# Designing an antibody Fv around a glutamate of MraZ

A glutamate on a helix of MraZ, a transcriptional regulator from Burkholderiales, hydrogen-bonds to successive backbone positions in the starting antibody's CDR-H3 loop. Nearby nonpolar residues offer a surface for packing, flanked by glutamines and arginines.

Target sequence: MFQGTSVLAMDAKGRTAVPTRFRETLAQQCGGQLTLVKSPEGCLKLYPQPIWLELRARLLALPQDAAAWRRFLLGSAQDVELDSAGRFLIAPELRSFAKLQRDLKFMGVGSHFELWDAQVHADHEAATMASAMPASIAELNF

Starting Fv: VH: QVQLVQSGAEVKKPGASVKVSCKAFGYKVTYLVLHWVRQAPGQGLEWVGWIDAYSGKTNYAQKFQGRVTMTRDTSISTAYMELSRLRSDDTAVYYCARLPILGPLESIWGQGTMVTVSS VL: DIQMTQSPSSVSASVGDRVTIACRASESVSEYLNWYQQRPGKAPQLLIYAASSLQSGVPSRFSGSGSGTDFTLTINSLQPEDFATYYCQQGFNIRWTFGGGTKLEIK

Structure prediction before any mutation:
């Protein structure tokens, strides 16, 4: 399971790197093969490829009324392979969707990662803090 | 409901090859990641490998590298496992299956194909 | 490849007993561990996924626990239909492996 946030930079060619602490696990789990997908929340999700293939199977099984969302998710998928420095290229269309500038946030969120533009992520957190806390979270007394 | 139907039993001599088929019904095979699992008589389960039938990408158990090839023909919704240079210890029932990792996916198994390798 | 070791290899028990089956991985597999039941002459059937999550339709007398390298399947109050062979399987890395199996027999 992956957790925690890292501050990263994207270079002028649209490359960034997976944080070093995750690279050995990804080499063992998926041979450095992952898939980038658009998220409705305005970020990119980065899946170890076996995890993506299981999600893809569930998406493909959905009925025809899910076709537009299935197209959005599957049509945006970009397979990537990490190089020896743990880097991968983000396609221009995915960078445009997620509004990626130079400063990025890379987050482990369980079985996969989220990749955010740093400012877009900051705005998203501000909106979360302004919203009502679900009862399930409030009961944990943070 | 997804069904996986495999080809019939095979008898082979040592050194030959065998190609087992697995046809998907209810889903197109391109929707599936198919695992191949074998079981020698009276023995446990042994993972042979998997194929993503959409892309054609494969992963094989180290023991079978160089002897196994997994393919598919999407036009007939069928996956294949070919095992070459057969030995007597390759005698087993060979299953194709859809197996989960983390998600609540139902496991779905073919009926199995007995492959007998005898001199 | 990650080696999966099950113990015991066989166990005799009576209806109503509690049975515990162990599975050990040669290196961490996190929570990517499944348990299967195989009755004689049948294909295997999924019981537990993700170490501890019960597959739909599986009785609550089955439970799974553990993470990393050490995992346990527990069967409370054995029923006649539970006499079968049980396998653990890791799906953590690119190359999956099964444990050697545990045969559960009626005493």
């Amino acid at each position: 399971m992956f957790q925690g946030t890292s501050v990263l930079a994207m270079d002028a060619k649209g490359r960034t790197a997976v944080p070093t602490r995750f690279r050995e696990t990804l080499a063992q789990q998926c041979g450095g093969q992952l898939t980038l997908v658009k998220s409705p929340e305005g970020c990119l999700k980065l899946y170890p490829q076996p995890i993506w293939l299981e999600l893809r199977a569930r998406l493909l099984a959905l009925p025809q009324d899910a076709a537009a969302w299935r197209r959005f998710l599957l049509g945006s998928a970009q397979d990537v392979e990490l190089d020896s420095a743990g880097r991968f290229l983000i396609a221009p269309e995915l960078r445009s969707f997620a509004k990626l500038q130079r400063d990025l946030k890379f987050m482990g969120v369980g079985s996969h990662f989220e990749l955010w533009d740093a400012q877009v992520h900051a705005d998203h957190e501000a909106a979360t803090m302004a919203s009502a806390m679900p009862a399930s979270i409030a009961e944990l007394n943070f | 409901q997804v069904q996986l139907v495999q080809s019939g039993a095979e008898v082979k001599k040592p050194g030959a090859s065998v190609k087992v088929s697995c046809k998907a019904f209810g889903y197109k095979v391109t929707y599936l990641v198919l695992h191949w699992v074998r079981q020698a008589p009276g023995q446990g389960l042994e993972w042979v490998g998997w194929i993503d039938a959409y892309s054609g990408k494969t992963n094989y158990a180290q023991k079978f590298q160089g002897r196994v090839t997994m393919t598919r023909d999407t036009s007939i919704s069928t996956a294949y496992m070919e095992l070459s240079r057969l030995r007597s210890d390759d005698t087993a029932v060979y299953y194709c299956a859809r197996l989960p990792i983390l998600g609540p996916l139902e496991s779905i198994w073919g009926q199995g194909t007995m492959v007998t390798v005898s001199s | 490849d990650i080696q999966m070791t099950q113990s015991p290899s066989s166990v005799s028990a009576s209806v109503g007993d509690r049975v515990t089956i162990a599975c050990r991985a040669s290196e961490s597999v996190s929570e990517y561990l499944n348990w299967y039941q195989q009755r004689p002459g049948k294909a295997p059937q999924l019981l537990i996924y993700a170490a501890s999550s019960l597959q739909s339709g599986v009785p609550s007398r089955f439970s799974g626990s553990g993470s990393g390298t050490d995992f346990t399947l527990t069967i409370n109050s054995l029923q006649p239909e539970d006499f079968a062979t049980y396998y653990c399987q890791q799906g953590f890395n690119i190359r999956w492996t099964f444990g050697g199996g545990t045969k559960l027999e009626i005493k």

That glutamate is E54. Target residues carry no prefix, while H: and L: mark the binder's heavy and light chains, each numbered sequentially. All structures and outcomes here come from computation, and none from measurement. Each variant is built on and compared with the parent sequence, the best design up to that point.

## H:I101S and L:E31W

For this binder, H:I101S with L:E31W is predicted to hinder binding greatly. In the parent, H:I101 rests against P50 and I51 while its backbone bonds to E54, and L:E31 only grazes M1. The variant has no reliable pose. Serine plausibly gives up the nonpolar packing, though the bulky tryptophan may also matter.

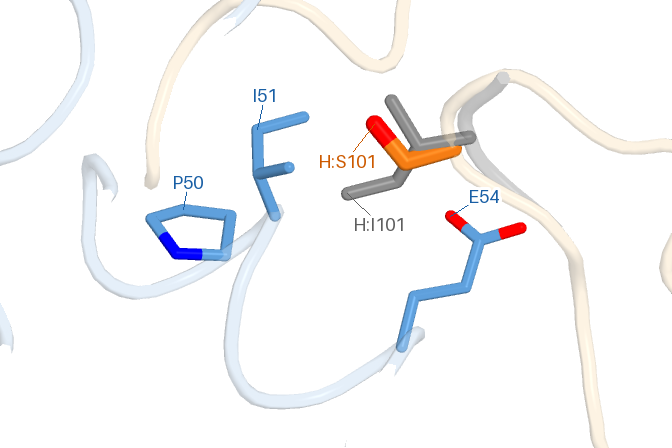
H:I101S is shown near P50, I51 and E54, with the old side chain gray, the new one orange and target residues blue. The close-ups each come from a single predicted structure, whose polar contacts are dashed; a bond that most other predictions lack is treated as absent in the text.

## L:Y32H and L:F92W

L:Y32H and L:F92W are expected to leave the binder holding MraZ less tightly. L:Y32 in CDR-L1 hydrogen-bonds to Q29 and lies against I51, whereas the shorter histidine hardly reaches either. In CDR-L3, L:W92 keeps the T25 contact and adds Q29, but L:I94 loses its backbone hydrogen bond to Q28. The added packing apparently cannot repay these losses.

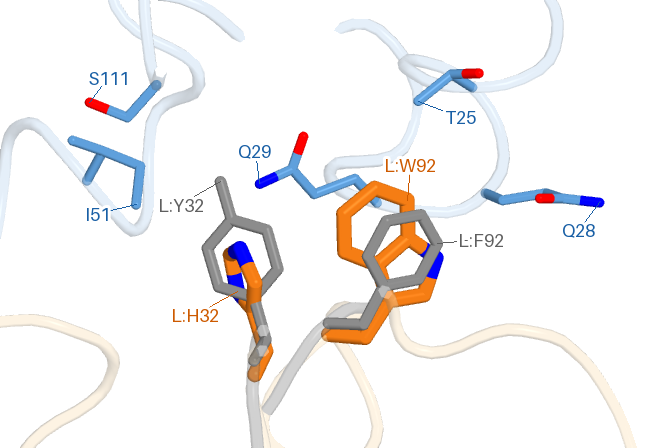
L:F92W and L:Y32H are shown with T25, Q28, Q29 and I51.

## H:G103L and H:P104T

The H:G103L, H:P104T variant is predicted to bind worse. Leucine preserves the backbone bond to E54 and adds packing against E54, L55 and R58, while H:T104, like the proline, just skims R58. Elsewhere, the bond between L:I94 and Q28 disappears. Glycine and proline both shape loops, so replacing them may shift how the Fv sits.

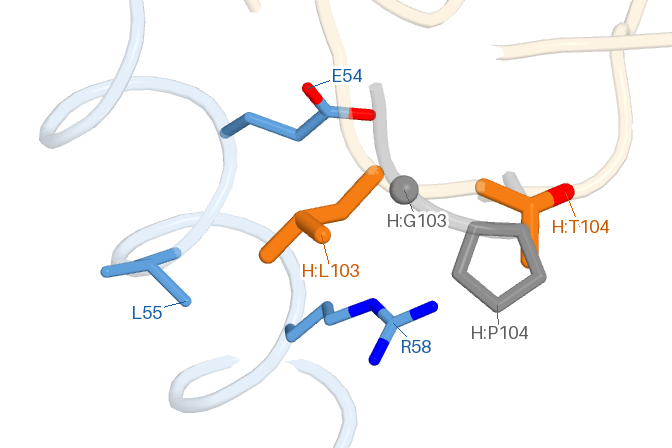
H:G103L and H:P104T appear beside E54, L55 and R58.

## H:Y27A and L:Y32A

Together, H:Y27A and L:Y32A are expected to hinder binding severely. H:Y27 in CDR-H1 normally leans on A61, and L:Y32 engages Q29 and I51. No dependable complex emerges, presumably because a methyl group cannot replace an aromatic ring at one or both sites.

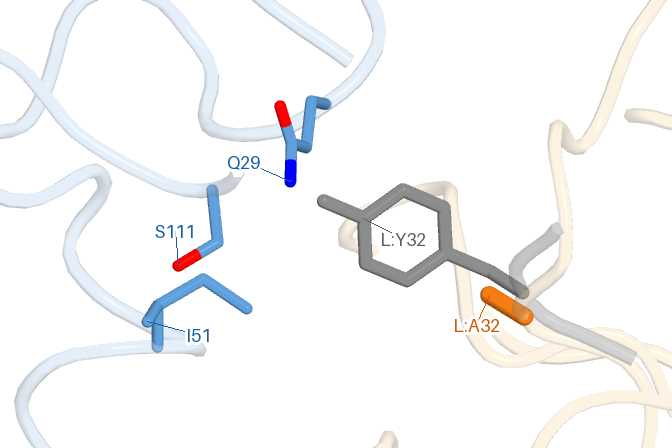
L:Y32A is shown with Q29, I51 and S111.

## H:P104D and H:L105R

As modelled, H:P104D and H:L105R leave the Fv binding far less tightly. The parent's H:L105 lies against E54 and R58, with H:P104 at the edge of R58. The new charges might look complementary to those residues, yet the variant cannot be placed with confidence. Losing the proline's rigidity or the leucine's packing could outweigh any attraction.

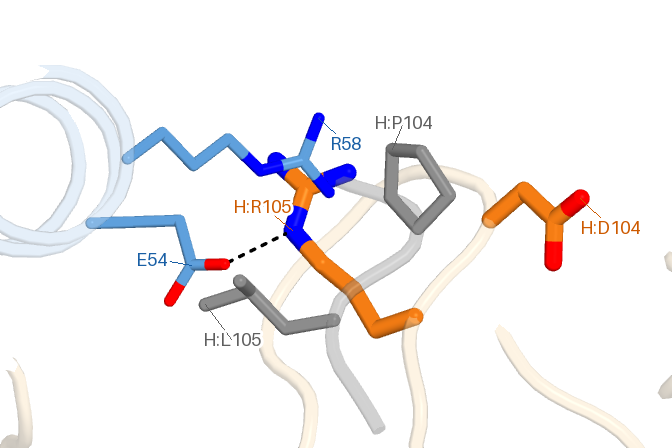
H:L105R and H:P104D appear with E54 and R58.

## H:S55T and L:E31G

The H:S55T, L:E31G variant is predicted to bind far better, and it becomes the parent sequence. The contacts do not explain the gain: neither H:S55 nor H:T55 in CDR-H2 touches the target steadily, and glycine gives up L:E31's faint contact with M1. Removing a charge or freeing the CDR-L1 backbone might help, but neither substitution is tested alone.

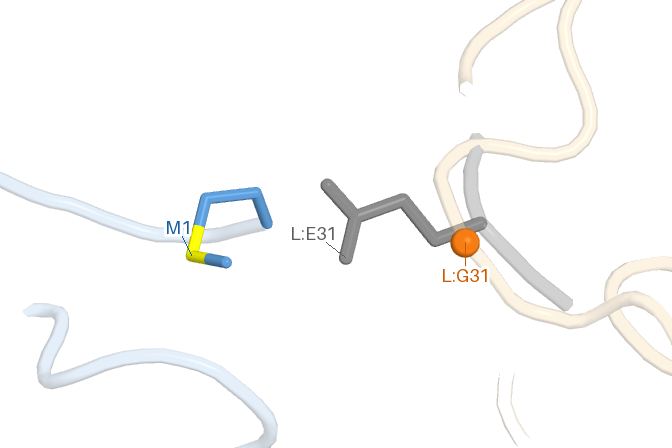
L:E31G is shown with M1.

## H:D52R and L:I94V

For this binder, H:D52R with L:I94V is predicted to weaken binding sharply. H:D52 in CDR-H2 forms a salt bridge with R56 and touches L53, while L:I94 meets C30 and bonds to Q28, backbone to backbone. The variant's pose is uncertain. Arginine would put like charges together at R56, a likelier culprit than the modest trimming to valine.

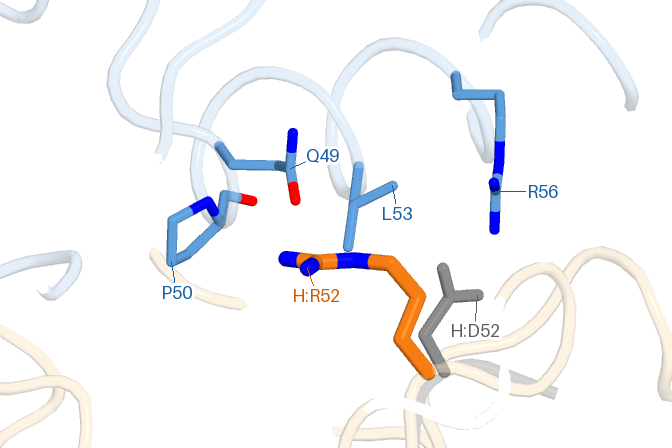
H:D52R is laid onto the parent's pose near Q49, P50, L53 and R56.

## H:I101K and L:S30M

H:I101K and L:S30M are expected to leave the binder much more loosely attached. The isoleucine covers P50 and I51, whereas L:S30 scarcely meets M1. With no trustworthy pose to inspect, one can only infer that lysine's charge is costly to bury against that nonpolar patch.

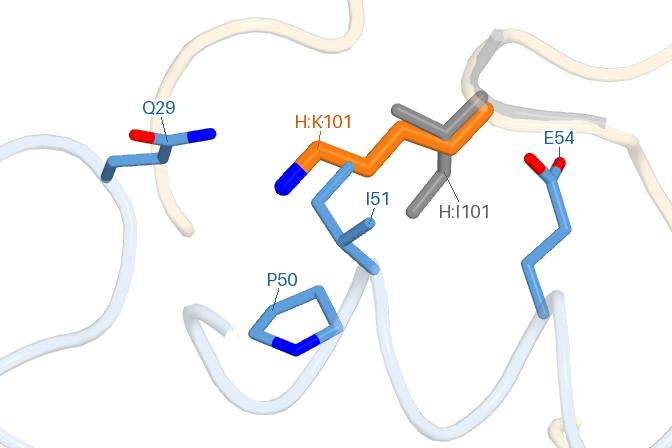
H:I101K is overlaid on the parent's pose with Q29, P50, I51 and E54.

## H:L32Y and L:F92N

The H:L32Y, L:F92N variant is predicted to bind far worse. Beforehand, H:L32 only brushes R56 and L:F92 presses on T25; afterward, no clear binding arrangement is found. A small polar amide may be a poor substitute for the phenyl ring, or tyrosine may crowd CDR-H1.

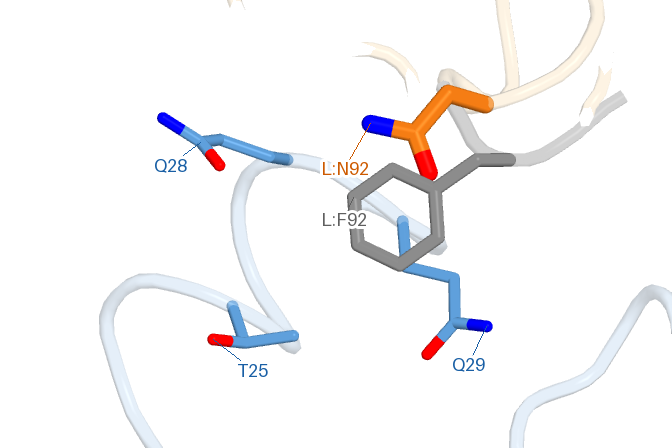
L:F92N appears with T25, Q28 and Q29.

## H:D52Y and H:G103K

H:D52Y with H:G103K is computed to hinder binding greatly. Tyrosine cannot replace aspartate's salt bridge to R56, and lysine adds bulk and positive charge where H:G103 bonds to E54, near R58. Either could explain why the variant lacks a credible pose.

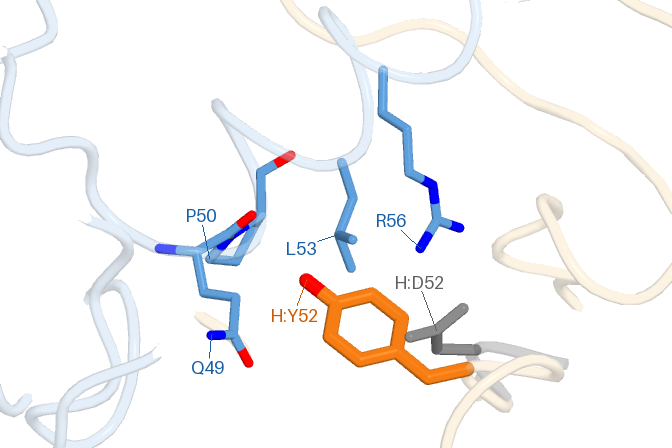
H:D52Y is laid onto the parent's pose beside Q49, P50, L53 and R56.

## H:G103Y and L:F92N

As modelled, H:G103Y and L:F92N leave the Fv holding MraZ far less tightly. They replace the glycine at E54 and the ring on T25, and the new contacts cannot be assigned reliably. Both positions have now changed in several poorer variants, suggesting sensitivity, though always alongside another substitution.

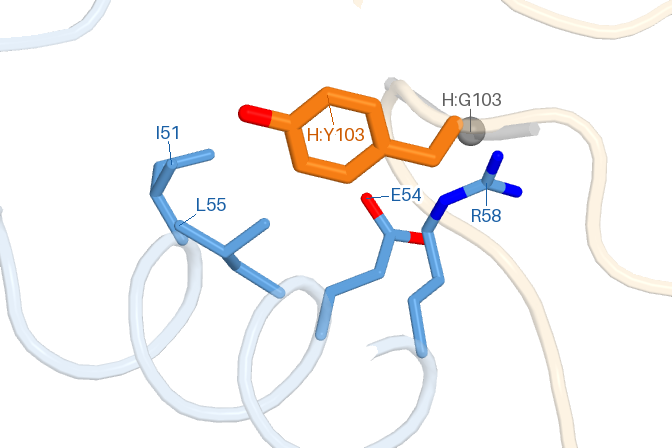
H:G103Y is shown among I51, E54, L55 and R58.

## H:Y27W and L:I94L

The H:Y27W, L:I94L variant is computed to bind worse. Tryptophan covers L60 as well as A61 but loses the hydrogen bond that H:Y27 makes to A61's backbone in this parent. L:L94 keeps C30 and reaches P50, yet drops the backbone bond to Q28.

The changes spread. H:Y54 settles against R56, H:L105 against R58, and H:G103 gains a backbone bond to R58, while H:D52 leaves L53 and L:Y32 loses its bond to Q29. The light chain's hydrogen bonds may be worth more than these gains.

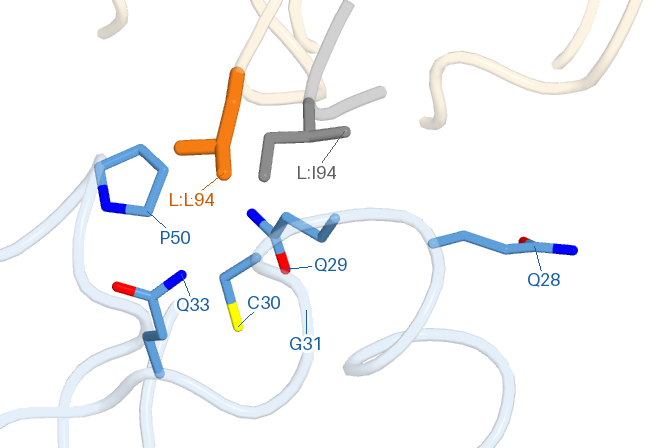
L:I94L appears with Q28, Q29, C30 and P50.

## H:I101R and L:I94Y

For this binder, H:I101R with L:I94Y is expected to impair binding heavily. The isoleucines fit against P50 and I51, and against C30, respectively. Both replacements are larger and more polar, which may spoil that fit, and no convincing pose results.

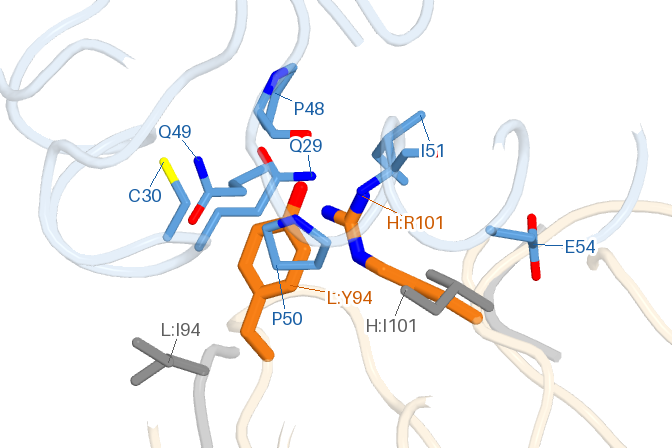
L:I94Y and H:I101R are overlaid on the parent's pose near Q29, C30, P50, I51 and E54.

## H:I101V and L:S30W

H:I101V and L:S30W are predicted to leave the binder gripping MraZ more tightly, and both pass into the parent sequence. Valine keeps the P50 contact and the backbone bond to E54, and now packs against E54 in place of I51. Unlike serine, lysine or arginine, it stays nonpolar and beta-branched.

Where L:S30 merely grazes M1, tryptophan spreads over M1, F2 and T25. Covering this largely nonpolar surface is a plausible source of the gain, although valine's share cannot be separated.

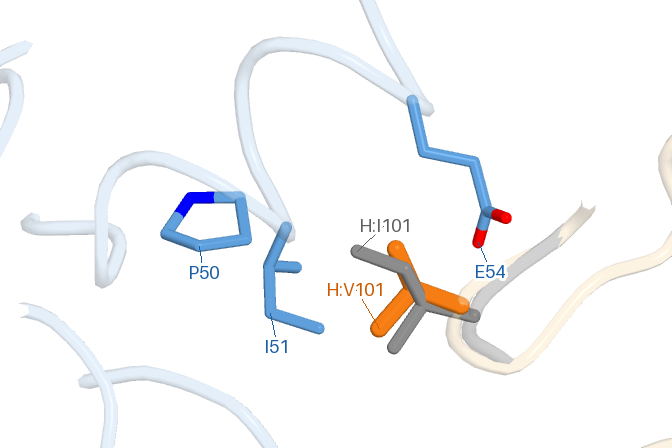
H:I101V is shown with P50, I51 and E54.

## H:Y31D and H:Y54F

The H:Y31D, H:Y54F variant is expected to bind about equally, so the parent stays. Aspartate contacts L60 as H:Y31 does, H:F54 remains at the fringe of R56, and H:P104 gains packing against R58. Neither tyrosine seems essential.

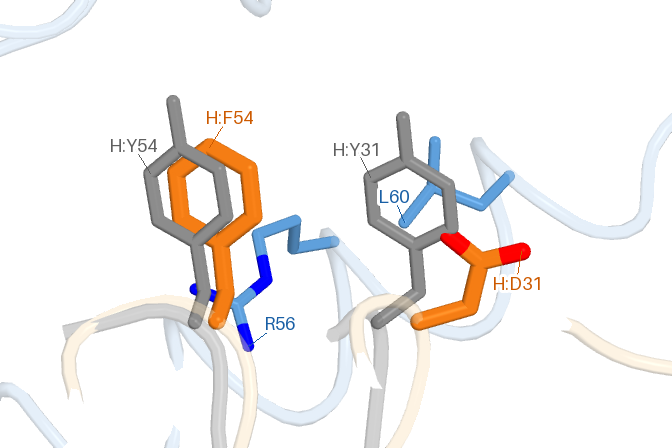
H:Y31D and H:Y54F appear with R56 and L60.

## H:Y54W and L:E27N

H:Y54W with L:E27N is predicted to be binding-neutral, and neither is kept. Tryptophan turns a marginal touch on R56 into real packing, while the shorter asparagine loses L:E27's hydrogen bond to Q28. The effects may cancel, or both may be small.

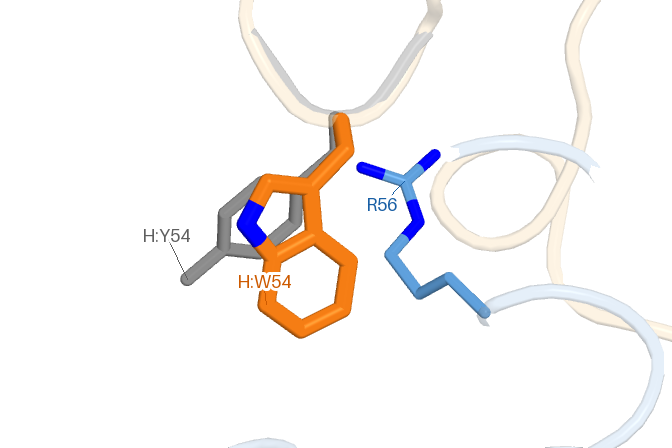
H:Y54W is shown beside R56.

## The design with H:S55T, H:I101V, L:S30W and L:E31G

The best design overall carries these four substitutions. Its interface is modelled with confidence, and it is predicted to bind far better than the start.

Final Fv: VH: QVQLVQSGAEVKKPGASVKVSCKAFGYKVTYLVLHWVRQAPGQGLEWVGWIDAYTGKTNYAQKFQGRVTMTRDTSISTAYMELSRLRSDDTAVYYCARLPVLGPLESIWGQGTMVTVSS VL: DIQMTQSPSSVSASVGDRVTIACRASESVWGYLNWYQQRPGKAPQLLIYAASSLQSGVPSRFSGSGSGTDFTLTINSLQPEDFATYYCQQGFNIRWTFGGGTKLEIK

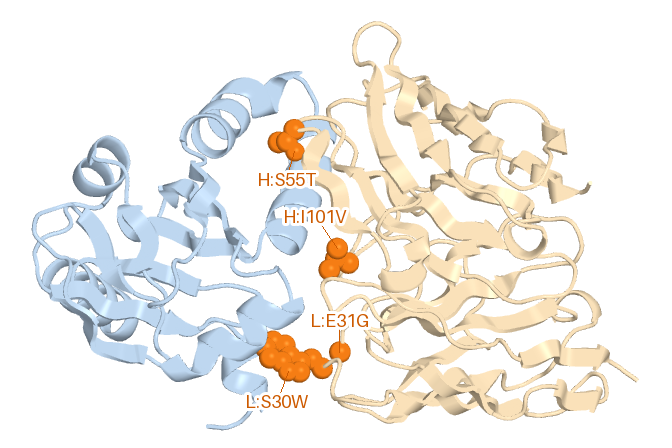
The whole final complex shows MraZ in pale blue, the binder in pale orange and the substituted side chains as orange spheres.

## What MraZ wants from a binder

The predictions favor a CDR-H3 whose backbone, from H:V101 to H:G103, hydrogen-bonds to E54. They prefer a compact nonpolar side chain at H:101 against P50, with H:L102 on I51 and the glycine and proline that follow left intact. Nearby, they favor an acid at H:52 facing R56.

On the light chain, the preferred designs keep L:Y32 for Q29 and I51, L:F92 for T25, and L:I94 for C30 and the backbone of Q28. A large aromatic at L:30, covering M1 and F2, and glycine at L:31 each accompany a predicted gain. H:31 and H:54 appear more forgiving.

Because substitutions come in pairs, each single-position preference is an inference. With that caution, the predictions argue against polar or charged residues at H:101, bulk at H:103, losing the acid at H:52, shrinking the rings at L:32 and L:92, and adding packing at the expense of the backbone bond to Q28.